The target is an acyl carrier protein from an unclassified Pseudomonas, and the binder is a nanobody (VHH).

Target sequence: MDILSVELEIDRQVICVLAATLFVGRRQVEVESRLVEDLYMDSISMVEVVMALNEMFGIELSESGVEEWKTVKDICILVREMSLMR

Starting nanobody: QVQLVESGGGLVQAGGSLRLSCAASGRIPSNATFGWFRQAPGKEREIVGAIMWSSGSTYYADSVRGRVTISRDYAQNTVYLQMNSLKPEDTAVYYCAAKQRDPDRPPPGGGRVFYWGQGTQVTVSS

The two are predicted to dock like this:
Amino acid sequence: MDILSVELEIDRQVICVLAATLFVGRRQVEVESRLVEDLYMDSISMVEVVMALNEMFGIELSESGVEEWKTVKDICILVREMSLMR
Amino acid sequence: QVQLVESGGGLVQAGGSLRLSCAASGRIPSNATFGWFRQAPGKEREIVGAIMWSSGSTYYADSVRGRVTISRDYAQNTVYLQMNSLKPEDTAVYYCAAKQRDPDRPPPGGGRVFYWGQGTQVTVSS
Repeated sequence: MDILSVELEIDRQVICVLAATLFVGRRQVEVESRLVEDLYMDSISMVEVVMALNEMFGIELSESGVEEWKTVKDICILVREMSLMR
Repeated sequence: QVQLVESGGGLVQAGGSLRLSCAASGRIPSNATFGWFRQAPGKEREIVGAIMWSSGSTYYADSVRGRVTISRDYAQNTVYLQMNSLKPEDTAVYYCAAKQRDPDRPPPGGGRVFYWGQGTQVTVSS
């Protein structure tokens, strides 16, 4: 599987986790969606997202990386980074 | 309709330990998540950690990792924060919060409900 295909699947899985965890429609979750303003993320839902992503991808997201999250794209970039690092 | 009451705060020497409790009244749905937060004077409230009620999965902020443990007791409807190796920097008001679904509050912003306790003071002296 080439790197682009793997990254697209990671992004799709991140979007699924966000929609399920934040109780928003799948179509409302886009790469450019703002986590607080568009998806209504709060401190507990952020933790729920982190826990779900850690489990799904077998990674451990750092607090410093998570604190910089503003959009879905930020999450996708970090998860790709952590998952594809070998 | 969930009320949260924190207890167990107090004054403790640096290096000491405290166990905070968050007693929940009312029914806790299986998909609830409990969080422990703290707010030091002049600072914004920050997460300490969280526990998923049903699975027992936990999360800890980096500043406390290795020094705290969050657990729950189904029979007592209670979540605990065990804090060890306390530092003066841990001085804060500690809050328990719970997030659960509210079927009467539709999206946006609202398929889940957030409840806060009143807080308990933890003071760590050097």

The target's site combines helical residues (Thr21, Leu22, Ser43, Ile44, Ser45, Val47, Glu48, Val50, Met51, Glu63) with loop residues (Phe23, Tyr40, Asp42, Glu60), mixing hydrophobic and acidic side chains. Numbering runs sequentially along each chain and follows no antibody scheme. All structures and outcomes here are computed, and none comes from an assay. Each mutant is made from, and compared with, the best design so far, called the incumbent. Replacements are always in the binder.

## Mutant 1: K99N

Lys99 in CDR3 forms a salt bridge with the target's Asp42 and rests against its Ile44. In the prediction, K99N appears to have essentially no effect on binding, and the starting design stays. Asn99 keeps the Ile44 contact without the bridge, while the binder's Tyr59 loses target Val50. The bridge seems dispensable in this background.

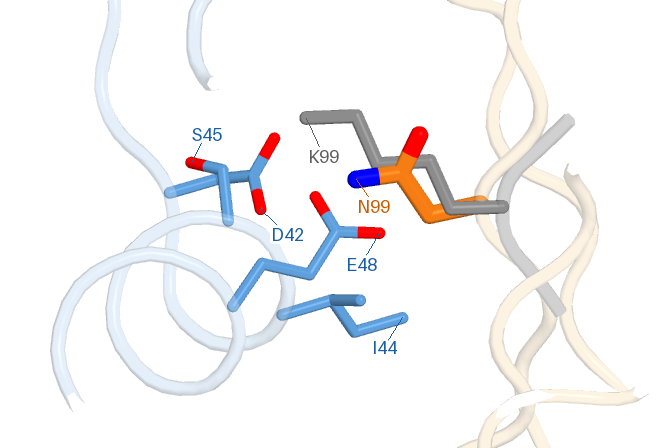
K99N near target Asp42, Ile44, Ser45 and Glu48, with the old side chain gray, the new one orange and target residues blue. Throughout, dashed lines are the polar contacts of just the one model drawn; the description keeps to bonds found in a majority of the models.

## Mutant 2: K99N/R112Y

The same replacement is joined by one at CDR3's Arg112, which hydrogen-bonds to the target's Thr21 backbone, lies against Phe23 and pairs with Glu48. Under K99N/R112Y, predicted binding is worse. No reliable pose emerges. Since K99N alone is tolerated, losing the arginine is the likelier cause, perhaps compounded by removing both positive charges.

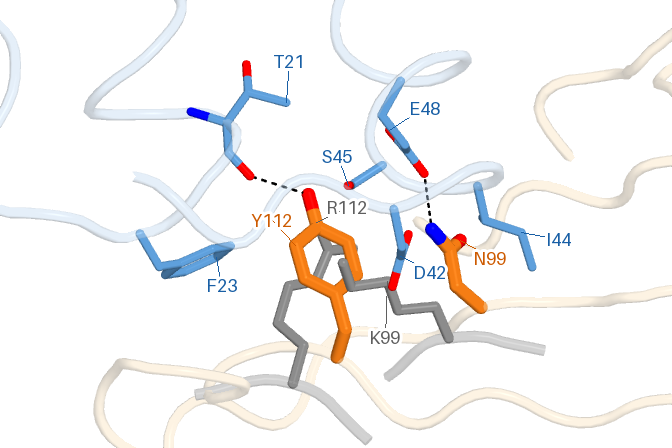
K99N/R112Y near target Thr21, Phe23, Asp42 and Glu48.

## Mutant 3: A50W/Y59W

In CDR2, Ala50 grazes the target's Val47, and Tyr59 covers Val47, Val50 and Met51. A50W/Y59W makes computed binding weaker. The complex cannot be placed with confidence. Two tryptophans may be too much for this patch, though their effects are inseparable.

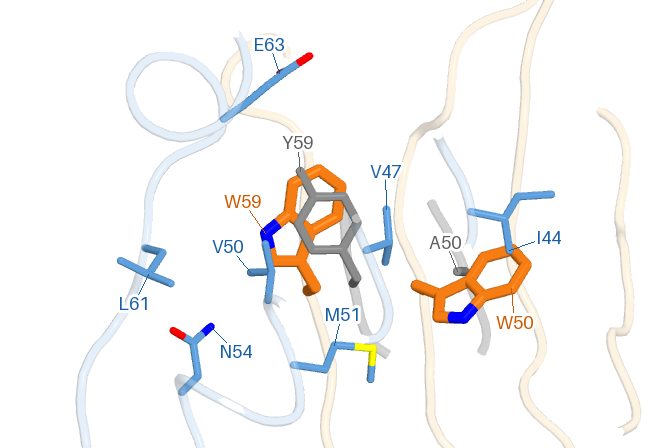
A50W/Y59W near target Val47, Val50 and Met51.

## Mutant 4: T33R/K99Q

Thr33 in CDR1 sits against the target's Ile44 and Glu48 and hydrogen-bonds to the latter, while Lys99 pairs with Asp42. In comparison to the incumbent, the binder carrying T33R/K99Q shows a large loss of predicted affinity. Its pose is uncertain. Arginine complements Glu48 in charge but may not fit a threonine's space, and Gln99 could also contribute.

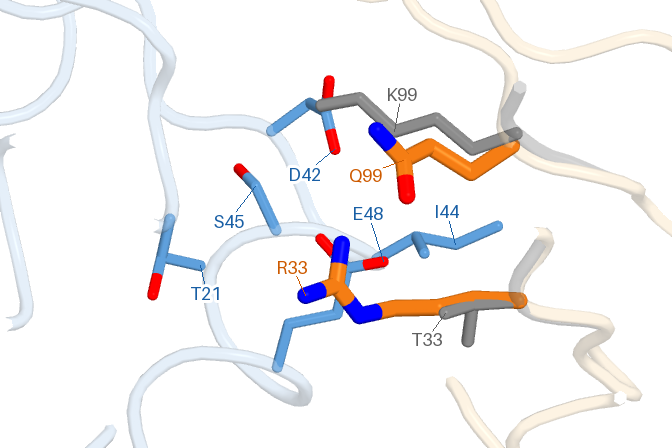
T33R/K99Q laid onto the earlier pose, near target Asp42, Ile44 and Glu48.

## Mutant 5: N31S/G35R

In CDR1, Asn31 brushes the target's Phe23 and Gly35 its Ile44. Modelled binding strength for N31S/G35R seems far lower than for the incumbent. There is no dependable pose. Glycine has no side chain, so an arginine in its place plausibly crowds Ile44, although N31S is not tested separately.

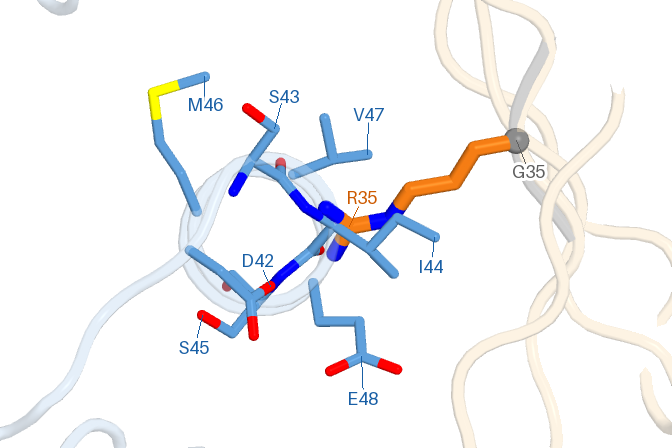
G35R laid onto the earlier pose, near target Ser43, Ile44 and Val47.

## Mutant 6: T33N/G109L

Thr33 hydrogen-bonds to the target's Glu48 beside Ile44, and Gly109 in CDR3 skims its Tyr40. T33N/G109L appears to impair modelled binding. The docking is unresolved. Asparagine lacks threonine's methyl group and leucine restricts a glycine's backbone freedom, and either could matter.

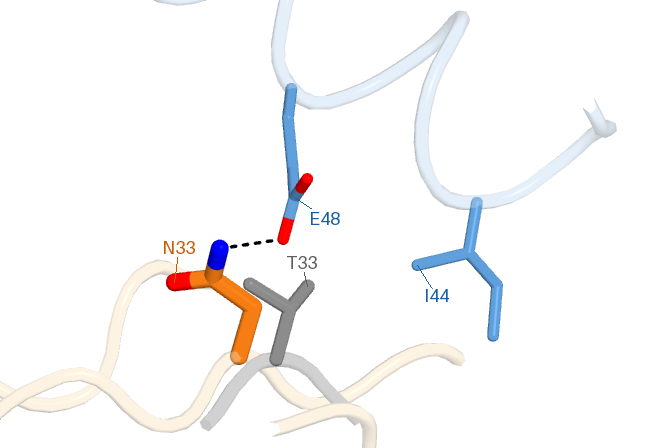
T33N near target Ile44 and Glu48.

## Mutant 7: N31D/Y59V

Asn31 lies at the edge of the target's Phe23, and Tyr59 spans its Val47, Val50 and Met51. Under N31D/Y59V, computed binding is worse. No trustworthy arrangement is found. Valine may be too short to cover the patch, and aspartate brings negative charge toward an acidic site.

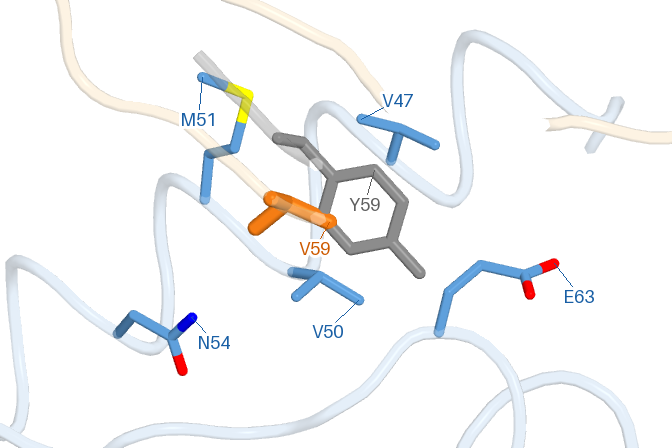
Y59V near target Val47, Val50 and Met51.

## Mutant 8: G110S

Gly110 in CDR3 has no consistent contact with the target. G110S makes predicted binding stronger, and this mutant becomes the incumbent. Ser110 meets the target's Phe23, while the binder's Arg101 leaves that ring and its Ile47 and Tyr59 lose target Val47 and Val50, respectively. The new contact, or a steadier loop, presumably outweighs those losses.

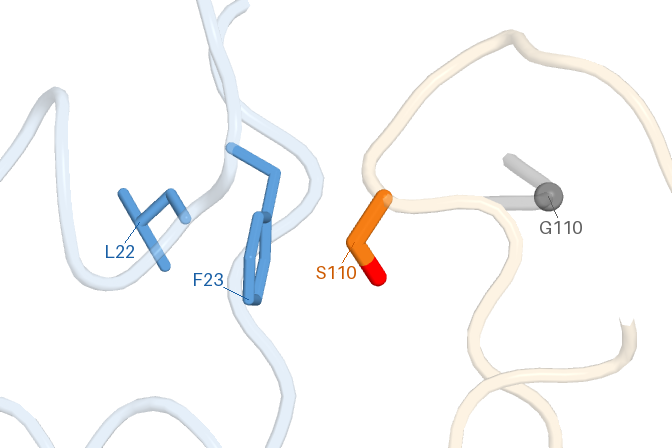
G110S near target Leu22 and Phe23, with the old binder laid onto the new pose.

## Mutant 9: P108S/G109L

In CDR3, Pro108 leans on the target's Tyr40, and Gly109 lightly touches Phe23 and Tyr40. Compared with the incumbent, the binder carrying P108S/G109L shows a loss of computed affinity. Neither new residue holds a contact. The proline and glycine may shape the turn that brings this loop to the target.

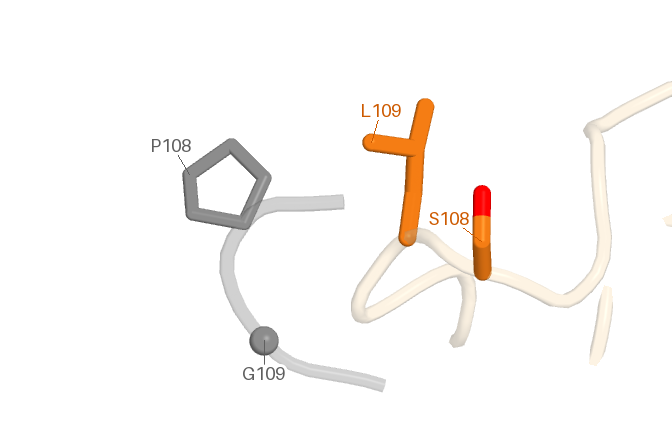
P108S/G109L with the old binder laid onto the new pose, and no target residue close enough to draw.

## Mutant 10: N31H/F114W

Asn31 grazes the target's Phe23 and Glu48, and CDR3's Phe114 lies against Asp42 and Ile44. Predicted binding strength for N31H/F114W seems lower than for the incumbent. The pose is unreliable. Both side chains grow, so crowding at either is possible.

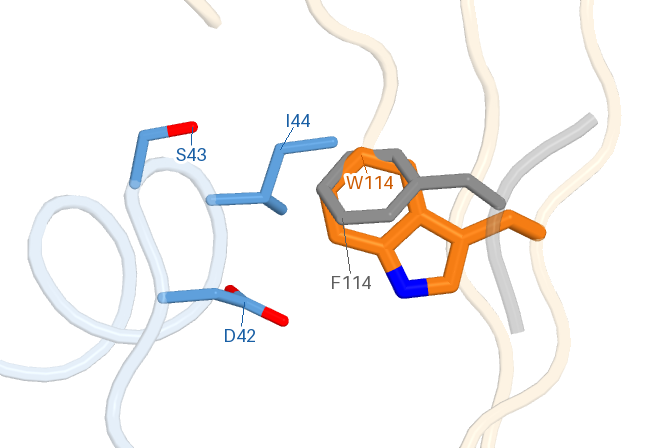
F114W near target Asp42, Ser43 and Ile44.

## Mutant 11: G109L/R112Y

Gly109 skims the target's Phe23 and Tyr40, while Arg112 contacts Phe23 and forms a salt bridge with Glu48. G109L/R112Y appears to impair predicted binding severely. No convincing complex forms in the model. Tyrosine cannot supply the charge pairing, but leucine at 109 also recurs in weaker mutants, so the cause may be shared.

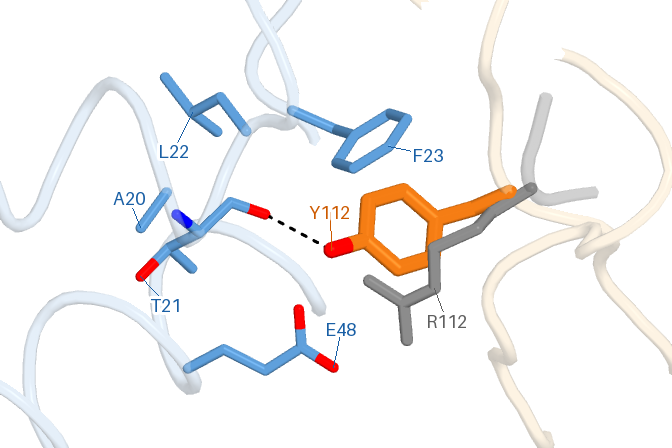
R112Y near target Thr21, Phe23 and Glu48.

## Mutant 12: S57L/K99E

Ser57 in CDR2 just reaches the target's Met51, and Lys99 contacts Ile44 and pairs with Asp42. Under S57L/K99E, modelled binding is much worse. The binder's placement is uncertain. Glutamate probably repels Asp42, a harsher change than neutral asparagine, though Leu57 may add to the loss.

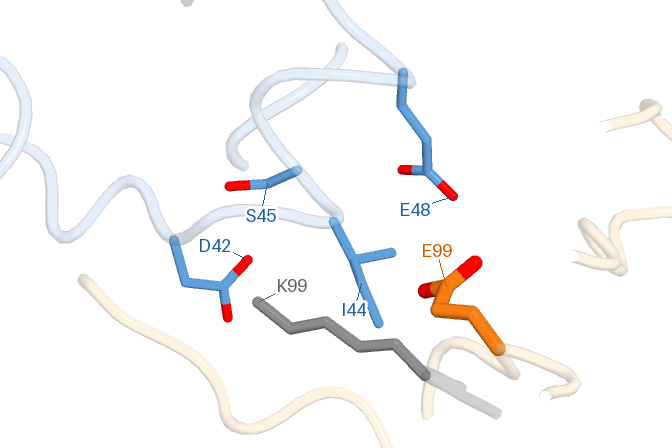
K99E near target Asp42, Ile44 and Glu48.

## Mutant 13: M52R/F114T

Met52 in CDR2 rests on the target's Met51, and Phe114 on its Asp42 and Ile44. M52R/F114T makes computed binding stronger, and both replacements are carried forward. Arg52 keeps Met51 and hydrogen-bonds to the Glu48 backbone, while Thr114 only brushes its neighbours. The binder's Ile47 and Tyr59 regain target Val47 and Val50, and Lys99 reaches Ser45. Added positive charge or reduced bulk may seat the binder better, but neither replacement is isolated.

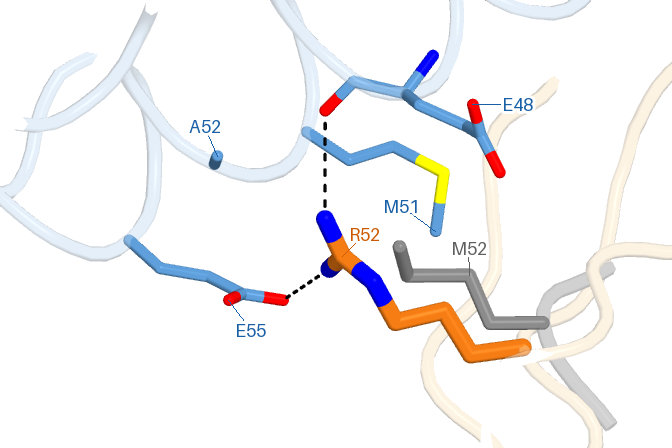
M52R near target Glu48, Met51, Ala52 and Glu55.

## Mutant 14: R52F/S110G

Arg52 touches the target's Met51 and Glu48 backbone, and Ser110 now only grazes Leu22, Phe23 and Tyr40. Against the incumbent, the binder carrying R52F/S110G shows about the same predicted affinity, and it is not kept. Phe52 spreads over the target's Glu48, Met51, Ala52 and Glu55, while Gly110 has no lasting contact. The binder's Arg101 and Thr114 gain target Phe23 and Ile44, but its Thr33 and Phe37 lose Ile44 and Ser43. Broader packing may offset the losses.

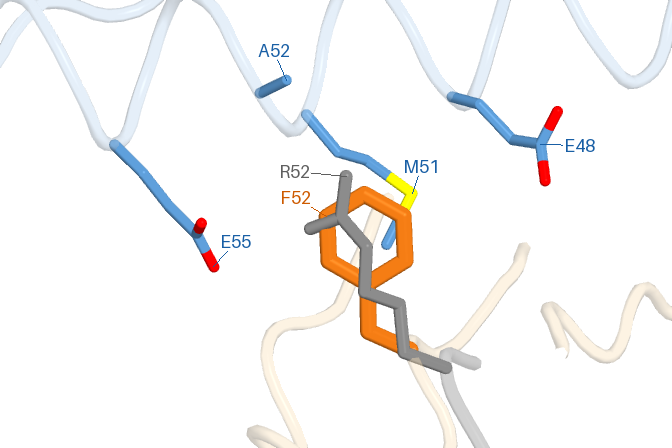
R52F near target Glu48, Met51, Ala52 and Glu55.

## Mutant 15: R52G/A97L

Arg52 lies along the target's Met51 and bonds to the Glu48 backbone, and CDR3's Ala97 is just within reach of Ile44. Computed binding strength for R52G/A97L seems far lower than for the incumbent. Gly52 scarcely meets Met51, and Leu97 makes no stable contact. The binder's Thr33, Phe37 and Lys99 lose target Ile44, Ser43 and Ser45, respectively. Uncovering Met51 probably costs packing, and leucine may disturb the binder's own face.

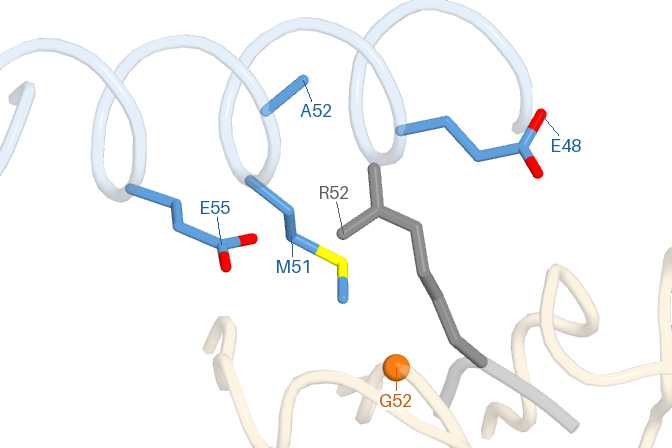
R52G near target Glu48, Met51, Ala52 and Glu55.

## Mutant 16: P29D/R52K

Pro29 in CDR1 has no regular target contact, and Arg52 engages the target's Glu48 backbone and Met51. P29D/R52K appears to improve predicted binding, giving a new incumbent. Lys52 keeps Met51 without the hydrogen bond, and Asp29 stays clear of the target. The contacts do not explain the gain.

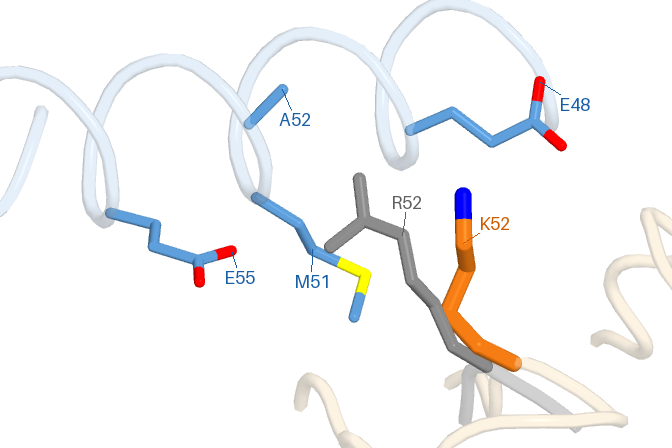
R52K near target Glu48, Met51, Ala52 and Glu55.

## Mutant 17: G35R/Y59F

Gly35 borders the target's Ile44, while Tyr59 covers Val47 and Met51 and now hydrogen-bonds to Glu63. Under G35R/Y59F, computed binding is much worse. No firm pose results. Phenylalanine lacks tyrosine's hydroxyl, but both mutants containing G35R fall steeply, which suggests crowding near Ile44.

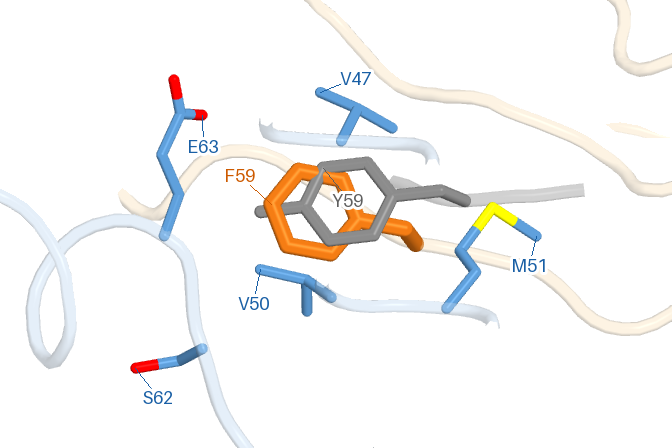
Y59F near target Val47, Val50, Met51 and Glu63.

## Mutant 18: T33A/G109M

Thr33 contacts the target's Ile44 and hydrogen-bonds to Glu48, and Gly109 brushes Tyr40. T33A/G109M makes modelled binding far weaker. Ala33 still touches Glu48 but loses the hydrogen bond and Ile44. Met109 finds no steady partner, and the binder's Asn31 leaves target Phe23. Threonine's hydroxyl and methyl both seem useful, though Met109 may also distort the loop.

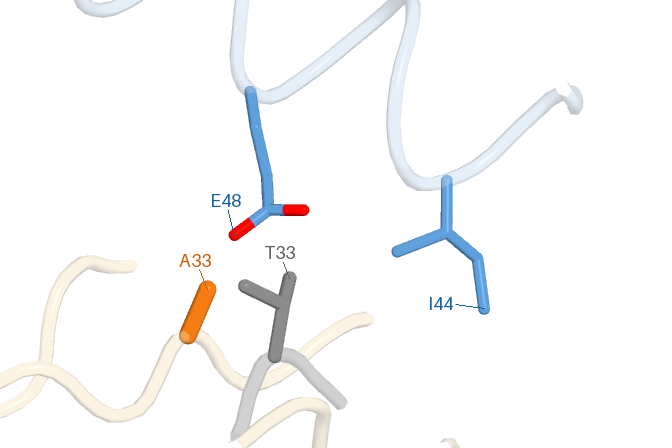
T33A near target Ile44 and Glu48.

## Mutant 19: K99Y

Lys99 lies against the target's Asp42, Ile44 and Ser45, forming a salt bridge with Asp42. Relative to the incumbent, the binder carrying K99Y shows a large loss of predicted affinity. Tyr99 gives up Asp42, hydrogen-bonds to the Thr21 backbone and contacts Ile44, Ser45 and Glu48. The binder's Asn31 loses Phe23, Thr33 no longer packs against Glu48, and Tyr59 loses its bond to Glu63. Because asparagine is tolerated in the starting design, the ring's bulk is a likelier cause than lost charge alone.

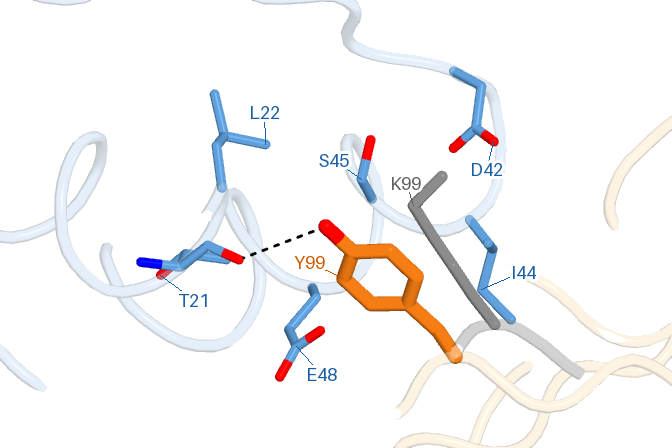
K99Y near target Thr21, Asp42, Ile44, Ser45 and Glu48.

## The resulting design

The best design overall is mutant 16, carrying P29D/M52K/G110S/F114T relative to the start. Its predicted binding is far better than the starting nanobody's, and its interface is modelled with confidence.

Final nanobody: QVQLVESGGGLVQAGGSLRLSCAASGRIDSNATFGWFRQAPGKEREIVGAIKWSSGSTYYADSVRGRVTISRDYAQNTVYLQMNSLKPEDTAVYYCAAKQRDPDRPPPGSGRVTYWGQGTQVTVSS

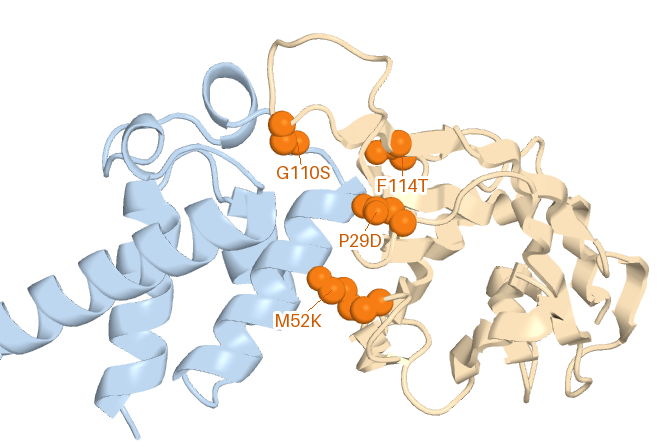
The final complex, with the target pale blue, the binder pale orange and side chains that differ from the start as orange spheres.

## What the target wants

The predictions favor covering the target's hydrophobic residues while giving its acids polar or positive partners. Around target Ile44, the binder uses Phe37, Thr33 hydrogen-bonded to Glu48, and Lys99 paired with Asp42, which also accepts a hydrogen bond from Thr114 in the final model. Arg112 pairs with Glu48 and joins Asn31 and Ser110 at target Phe23. The binder's Ile47 and Tyr59 cover target Val47, with the tyrosine also bonding to Glu63. Position 52 appears to need a substantial side chain over target Met51, with lysine in the best design and arginine or phenylalanine also workable.

The predictions disfavor tyrosine at binder position 99 and, less certainly because the replacements come in pairs, an acid at 99, bulk at 35 or 109, and replacing Thr33, Tyr59 or Arg112. Beside target Ile44, they favor compact or slender side chains, since a bulky one can make new contacts while costing its neighbours theirs.